Biochemist: The target is a DUF4180 domain-containing protein from Christensenella hongkongensis: MDTQKLTTADGQEVIRISEDGPQIVNAQSALDLIMTVQYETGCSKLILPKKIFTEAFFSLKTGLAGEILQKFVNYQFRVAIIGDFSGYHSKSLADFIYESNKGRQVSFLPDEESALLWFQAN

The starting design is a 66-residue minibinder: QPYFIISPDMRDNWGALLKELMRQARAAKDPEERERIVEEYAPVFKELFGEELMEAMLRLAEKYFN

This is the structural model for those sequences.
């Protein structure tokens, strides 16, 4: 797992994960990543590439998104998921993303720069 | 009596508890002392934050120290 420490313009530390394939495939792998990031960095603000999740995550009927994201929320992590979400045609997913982006806990954003701005604004 | 002090901050913040565990484990003089420290913290994690977080901590400790 490759981590990079980033800093917002107002000095907040945020951890960027760099991976080429899925590493968060269920609730346990999410919690293990949470523990690893907390241990290695002490930071609970996280930027995750969309591809760190399986496609099943983005099919809300699987329950994976709810289970996985609840772990981040339960253990006081704030998460920005970055990537291109325009290819998903599910109304339920679009509504879920829209509602998540109104909150402070989890956001779906196009890139790292927008993620850093989101951490700063929330 | 315990080999560690649990501050009020650690009772409400699992990250603070983890930080103290890992500080002590890193300072341990040998792998046996490190294992004892991890084992002593396990019931504290379970009592304060639940079995799930305790099990995740144990998986992390196994990965980090082996």
């Amino acid at each position: 797992m490759d981590t990079q420490k980033l800093t917002t313009a107002d000095g907040q530390e945020v951890i960027r994960i760099s991976e080429d394939g899925p590493q968060i495939v269920n609730a346990q792998s999410a919690l293990d990543l949470i523990m690893t990031v907390q241990y290695e960095t002490g930071c609970s603000k996280l930027i995750l590439p969309k591809k760190i999740f399986t496609e099943a995550f983005f099919s809300l009927k699987t329950g994976l998104a709810g289970e996985i994201l609840q772990k981040f929320v339960n253990y006081q992590f704030r998460v920005a998921i970055i990537g291109d979400f325009s290819g998903y045609h599910s109304k339920s997913l679009a509504d879920f993303i829209y509602e998540s982006n109104k909150g402070r806990q989890v956001s779906f954003l196009p890139d790292e720069e927008s993620a850093l701005l989101w951490f700063q604004a929330n | 009596q315990p080999y560690f002090i649990i501050s009020p901050d650690m009772r409400d913040n699992w990250g603070a508890l983890l930080k103290e565990l890992m500080r002590q484990a890193r300072a341990a003089k040998d792998p046996e002392e490190r294992e004892r420290i991890v084992e002593e913290y396990a019931p504290v994690f379970k009592e304060l934050f639940g079995e799930e977080l305790m099990e995740a901590m144990l998986r992390l400790a196994e990965k980090y120290f082996n």

Where do they meet?

Structural biologist: On a mostly helical patch of the target. Binder helix 2 sets Trp14 among target Ile34, Met35, Gln38, Tyr75 and Phe77, and Leu18, Met22 and Arg26 against target Tyr39. Binder helix 4 covers target Leu31 and Met35, and forms salt bridges from Glu52 to target Lys71 and from Arg59 to target Asp32. All structures and effects of sequence changes here are computed, not measured.

Biochemist: Does the Trp14Gln + Met22Tyr + Ala56Ile + Tyr64Trp variant lose affinity?

Structural biologist: Yes, predicted affinity falls sharply, and no reliable pose emerges. Glutamine cannot match the broad ring of Trp14, which also hydrogen-bonds to target Gln76 and the Tyr75 backbone. The other substitutions add bulk against target Leu31, Met35 and Tyr39, so any of them could contribute.

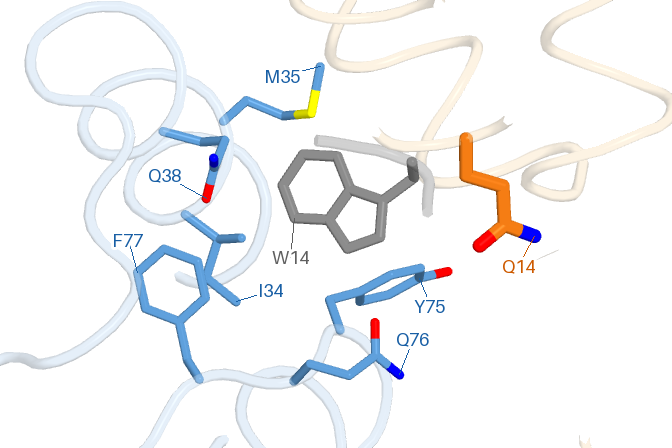
Trp14Gln overlaid on the earlier pose near target Met35, Tyr75 and Phe77, with the old side chain gray, the new orange and target residues blue. Dashes in these pictures mark polar contacts in a single prediction; only those that persist from model to model count as bonds in the text.

Biochemist: How does Lys19Asn + Ala61Val change binding?

Structural biologist: It boosts predicted binding, making this the incumbent, the design we build on and compare against. Asn19 grazes target Gln38 and Tyr39, where lysine had no lasting contact, and Val61 stays off the target. Binder Lys63 gains a hydrogen bond to target Thr36, while binder Met57 loosens from target Met35. A subtle repositioning may be responsible.

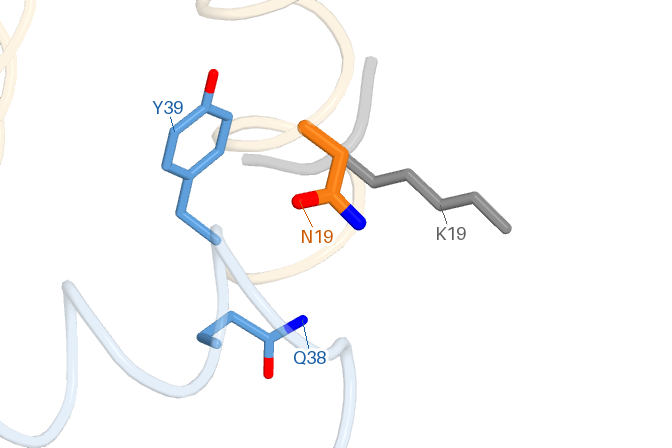
Lys19Asn beside target Gln38 and Tyr39.

Biochemist: Would Gln1Asn + Tyr3Phe + Pro8Gly + Met54Val make binding worse or better?

Structural biologist: Worse, by prediction. None of these positions holds onto the target before or after, so contacts don't explain it. Glycine in helix 1 or a branched valine in helix 4 might unsettle the binder's fold.

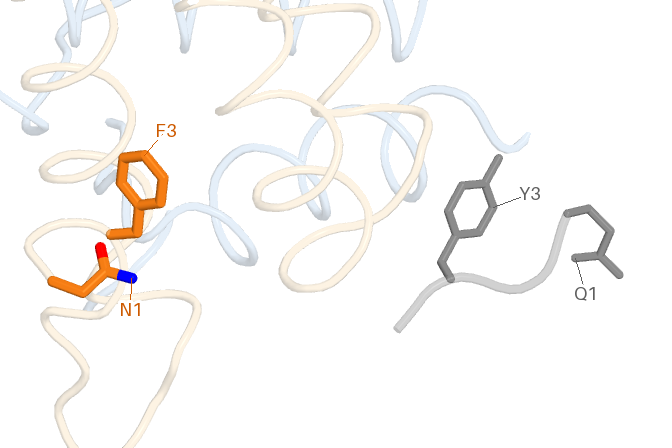
Tyr3Phe and Gln1Asn, with the old binder overlaid on the new pose.

Biochemist: With Gly15Val + Ala56Phe, is binding increased, decreased or unchanged?

Structural biologist: Greatly decreased in the model. Gly15 only brushed target Gln38, whereas valine reaches target Tyr39, to which binder Asn19 now hydrogen-bonds. Phe56 trades target Leu31 for Asp32 and Thr36, keeping Met35. But binder Trp14 loses target Ile34, Tyr75 and Gln76, suggesting that the added bulk pries it from its seat.

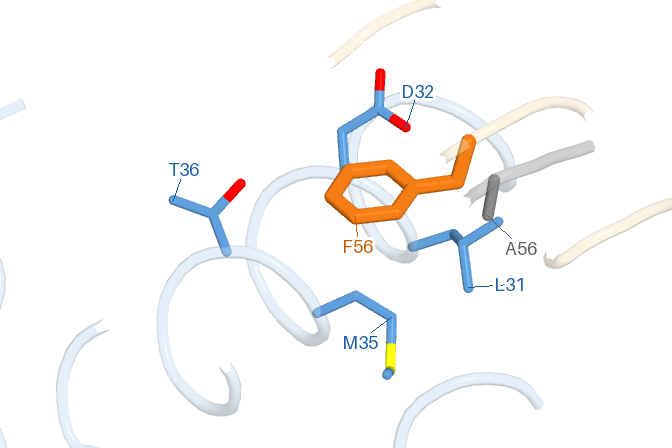
Ala56Phe with target Leu31, Asp32, Met35 and Thr36.

Biochemist: Does Met10Gln + Met57Ala + Arg59His + Lys63Val cost affinity?

Structural biologist: Yes, a large loss is predicted, with no trustworthy pose. Histidine is shorter than Arg59 and mostly neutral, a poor partner for target Asp32, and valine cannot supply Lys63's hydrogen bond to target Thr36. The methionines had little or no target contact, though they may support the fold.

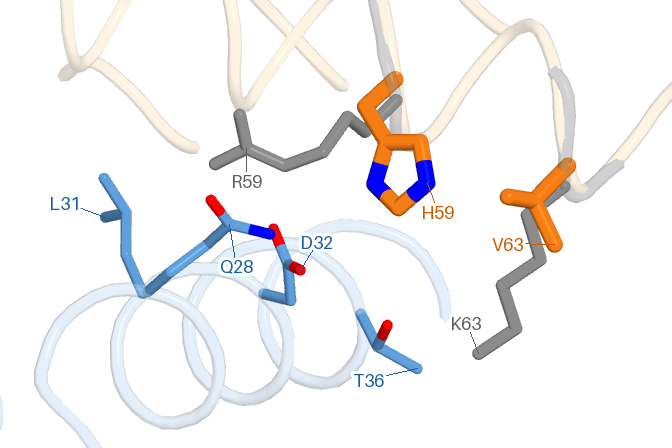
Arg59His and Lys63Val overlaid on the earlier pose near target Asp32 and Thr36.

Biochemist: What does Phe4His + Met10Ile + Glu52Asn + Tyr64Phe do to binding?

Structural biologist: It severely erodes predicted binding, leaving the pose uncertain. Asn52 lacks the charge and reach with which glutamate engaged target Lys71 and Tyr75. Phe64 lacks the hydroxyl for the incumbent's hydrogen bond to target Glu40. Positions 4 and 10 were off the interface, so those polar losses are the likelier causes.

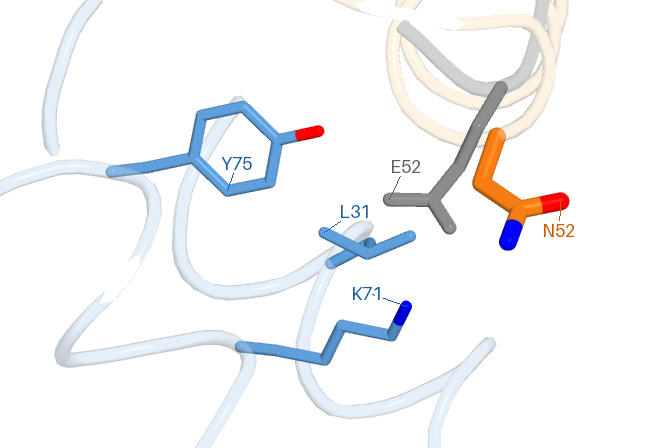
Glu52Asn with target Leu31, Lys71 and Tyr75.

Biochemist: Would Arg11His + Arg59Phe help or hurt?

Structural biologist: It is predicted to hurt badly, and the binder finds no convincing placement. Arg11 had no stable target contact, while Arg59 lay against target Gln28 and paired with Asp32. Phenylalanine offers that carboxylate no counter-charge, the plausible culprit, though it isn't tested alone.

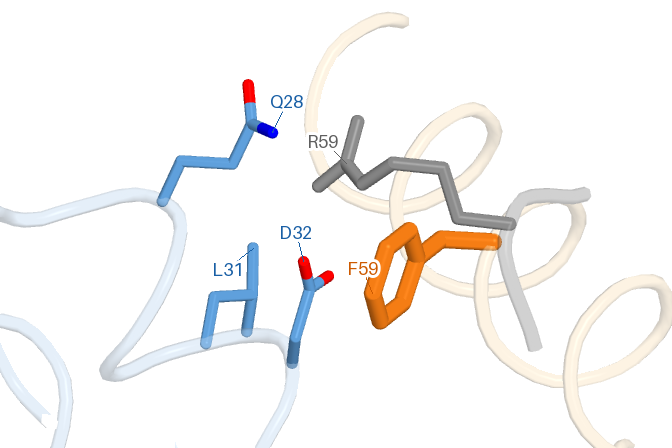
Arg59Phe overlaid on the earlier pose near target Gln28, Leu31 and Asp32.

Biochemist: How would you classify the effect of Ile6Thr + Leu18Met?

Structural biologist: Computed binding is decreased. Position 6 stays clear of the target. Met18 keeps leucine's contacts with target Met35 and Gln38 and adds Tyr39, but binder Trp14 loses target Gln76 and Phe77. The longer side chain may disturb its neighbor one helical turn away.

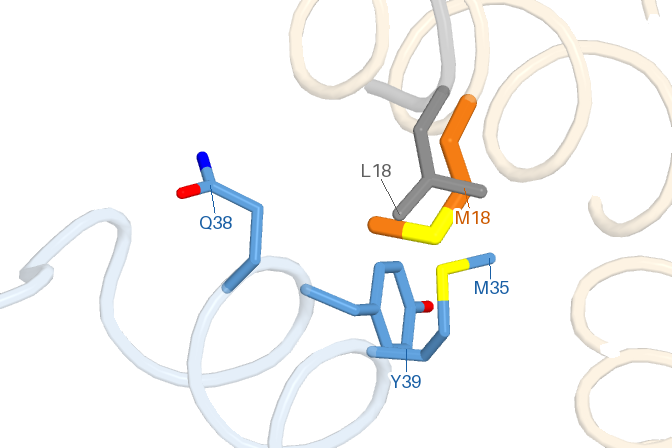
Leu18Met with target Met35, Gln38 and Tyr39.

Biochemist: Does the Trp14Phe + Glu52Gln variant lose affinity?

Structural biologist: Yes, the predicted loss is large. Phe14 retains target Ile34, Met35 and Gln38 but misses Tyr75 and Phe77, and has no ring NH to offer Gln76. Gln52 reduces the salt bridge with target Lys71 to a hydrogen bond and drops the bond to Tyr75. Binder Lys63 also releases target Thr36. New contacts from binder Ile6 and Arg11 apparently cannot compensate.

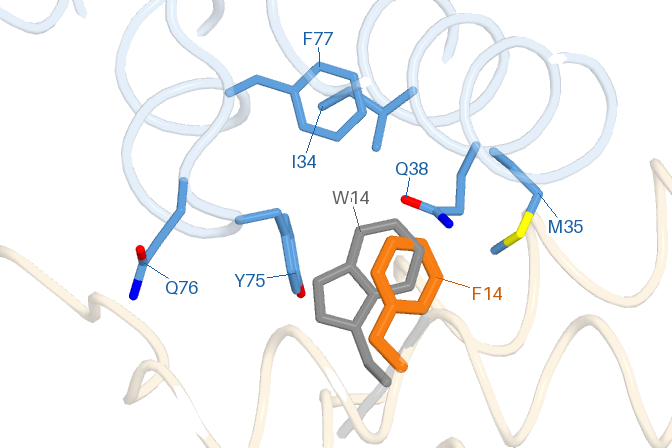
Trp14Phe with target Ile34, Met35, Gln38, Tyr75, Gln76 and Phe77.

Biochemist: How does Asp12Arg + Leu48Tyr affect binding?

Structural biologist: It strengthens predicted binding, and the variant becomes the incumbent. These positions, in helices 1 and 3, have no persistent target contact before or after. The benefit may be indirect, through the binder's charge or internal packing.

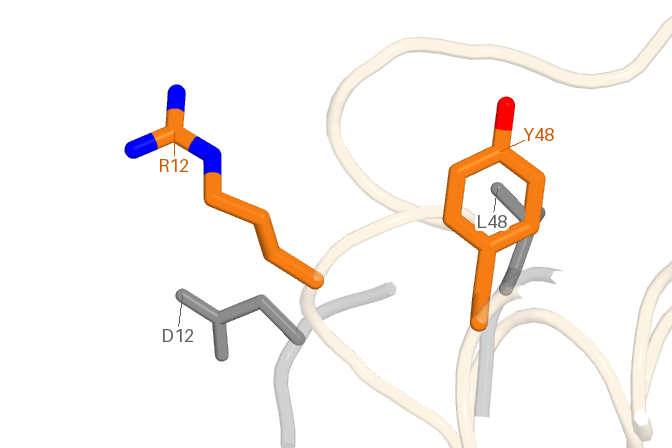
Asp12Arg and Leu48Tyr, with the old binder overlaid on the new pose.

Biochemist: Would Ile5Lys + Lys46Glu be worse or better?

Structural biologist: Neither; predicted binding is about the same, so the incumbent stays. The loop residue and the helix 3 residue both remain out of contact with the target.

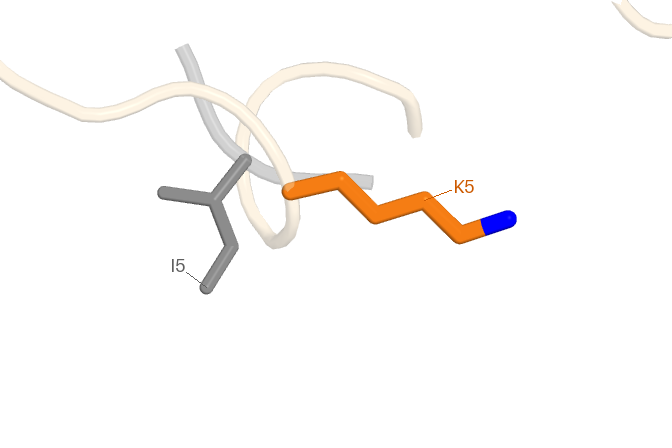
Ile5Lys, with no target residue close enough to draw.

Biochemist: Is binding increased, decreased or unchanged by Glu52Lys + Leu53Val + Arg59Ser + Tyr64Leu?

Structural biologist: Steeply decreased in the prediction, without a dependable pose. Lys52 would face the like charge of target Lys71, and Ser59 cannot form a salt bridge with target Asp32. Val53 shortens a side chain resting on target Met35 and Tyr75, while Leu64 gives up the ring against target Tyr39 and the bond to Glu40. Their shares can't be separated.

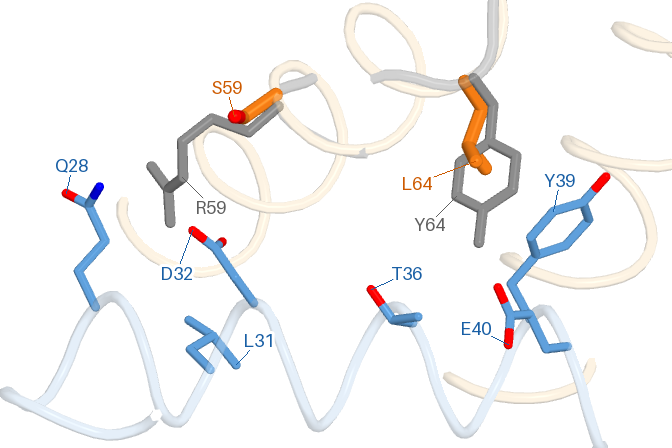
Tyr64Leu and Arg59Ser overlaid on the earlier pose near target Asp32, Tyr39 and Glu40.

Biochemist: Does Ile5Lys + Asp9Glu + Leu21Met + Lys29Ala lower affinity?

Structural biologist: No, it gains predicted affinity and takes over as the incumbent. None of these positions engages the target, so contacts offer no explanation. Ile5Lys also appeared in the neutral pair, which hints at the other substitutions without settling it.

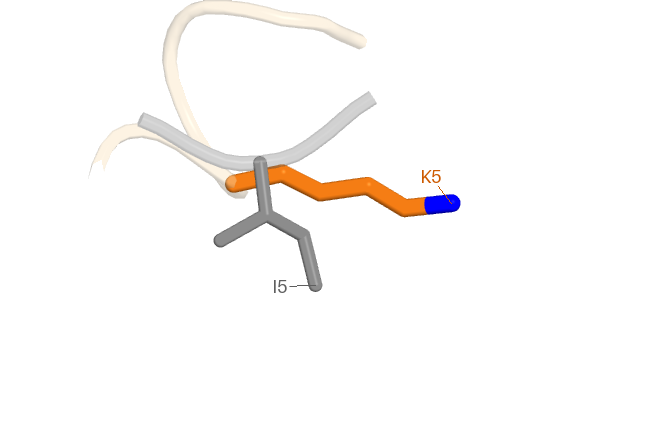
Ile5Lys, with no target residue within drawing range.

Biochemist: What happens to binding with Leu18Ile + Asn19Ser?

Structural biologist: It weakens in the model. Ile18 keeps target Met35 but swaps Gln38 for Tyr39, and Ser19 loses asparagine's light touch on Gln38 and Tyr39. Binder Ala56 also slips off target Met35. As with methionine, a different shape at 18 may shift neighboring contacts.

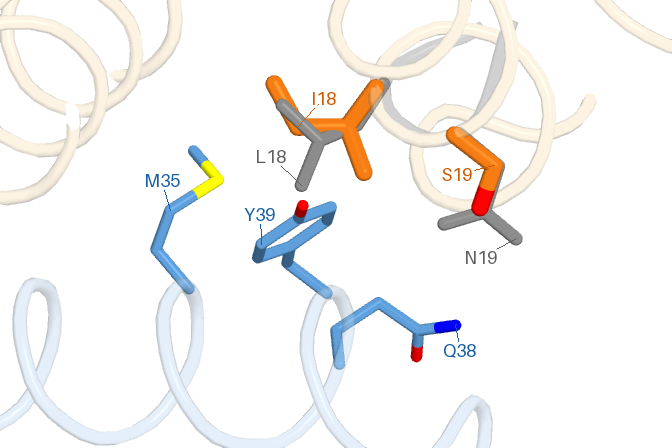
Leu18Ile and Asn19Ser with target Met35, Gln38 and Tyr39.

Biochemist: Would Glu32Gly + Glu40Asp in the binder help or hurt?

Structural biologist: Neither; computed binding hardly moves, and the incumbent is kept. Both sit in helix 3, without target contacts in either design.

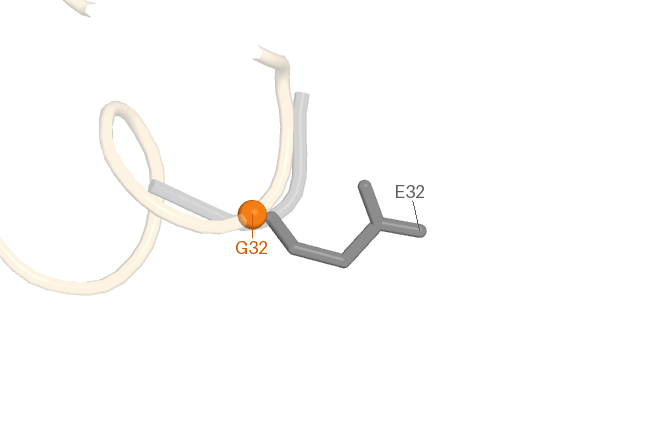
Binder Glu32Gly, with no target residue near enough to show.

Biochemist: How would you classify Gly15His + Met22Trp?

Structural biologist: Predicted binding is greatly decreased. His15 lies against target Gln38 and Phe77 and hydrogen-bonds to the Tyr75 backbone. Trp22 meets target Tyr39 as methionine did, and binder Asn19 gains a bond to target Gln38. These added contacts don't explain the loss, though crowding at 15 would fit the valine round too.

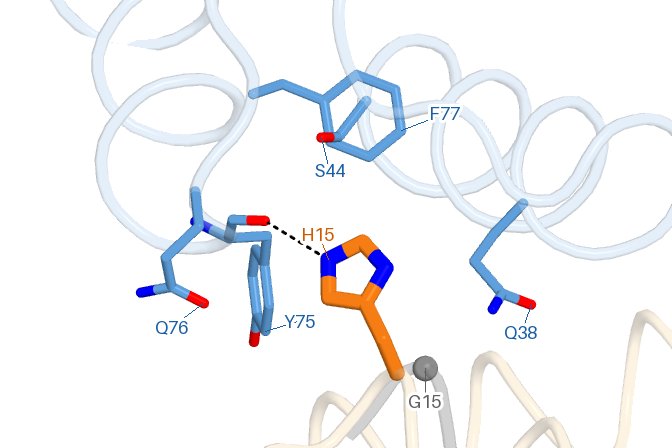
Gly15His with target Gln38, Ser44, Tyr75, Gln76 and Phe77.

Biochemist: Which design comes out best?

Structural biologist: The one carrying Lys19Asn + Ala61Val, then Asp12Arg + Leu48Tyr, then Ile5Lys + Asp9Glu + Leu21Met + Lys29Ala. Its interface is confidently modelled, and its predicted binding is far better than at the start: QPYFKISPEMRRNWGALLNEMMRQARAAADPEERERIVEEYAPVFKEYFGEELMEAMLRLVEKYFN

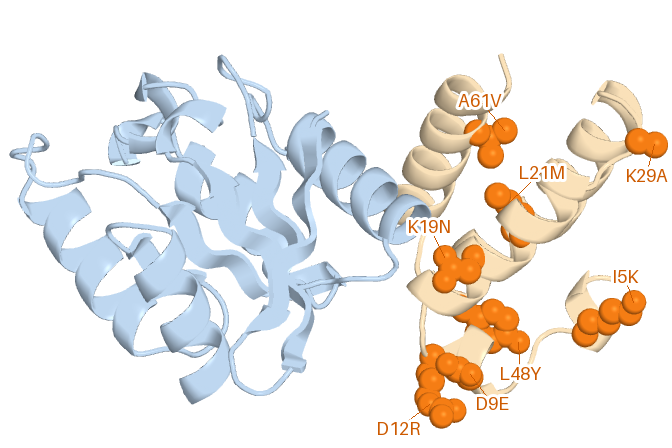
The final complex, with the target pale blue, the binder pale orange and side chains that differ from the start as orange spheres.

Biochemist: So what does this target want from a binder?

Structural biologist: The predictions favor tryptophan at binder position 14, spanning target Ile34 to Phe77 and hydrogen-bonding to Gln76 and the Tyr75 backbone. They favor a hydrophobic cover for target Met35, from Leu18, Leu53, Ala56 and Leu60, with Met22, Arg26 and Tyr64 against target Tyr39. Around the edge, they favor matched polar partners: binder Glu52 for target Lys71 and Tyr75, Arg59 for Asp32, Lys63 for Thr36 and Tyr64 for Glu40.

They argue against removing those charges or the tyrosine hydroxyl, reshaping Leu18, shrinking Trp14, or enlarging Gly15, Met22 and Ala56, even when that adds contacts. Substitutions always came in groups, so these preferences are inferences. Every predicted gain left the main interface residues intact and changed positions at or beyond the rim.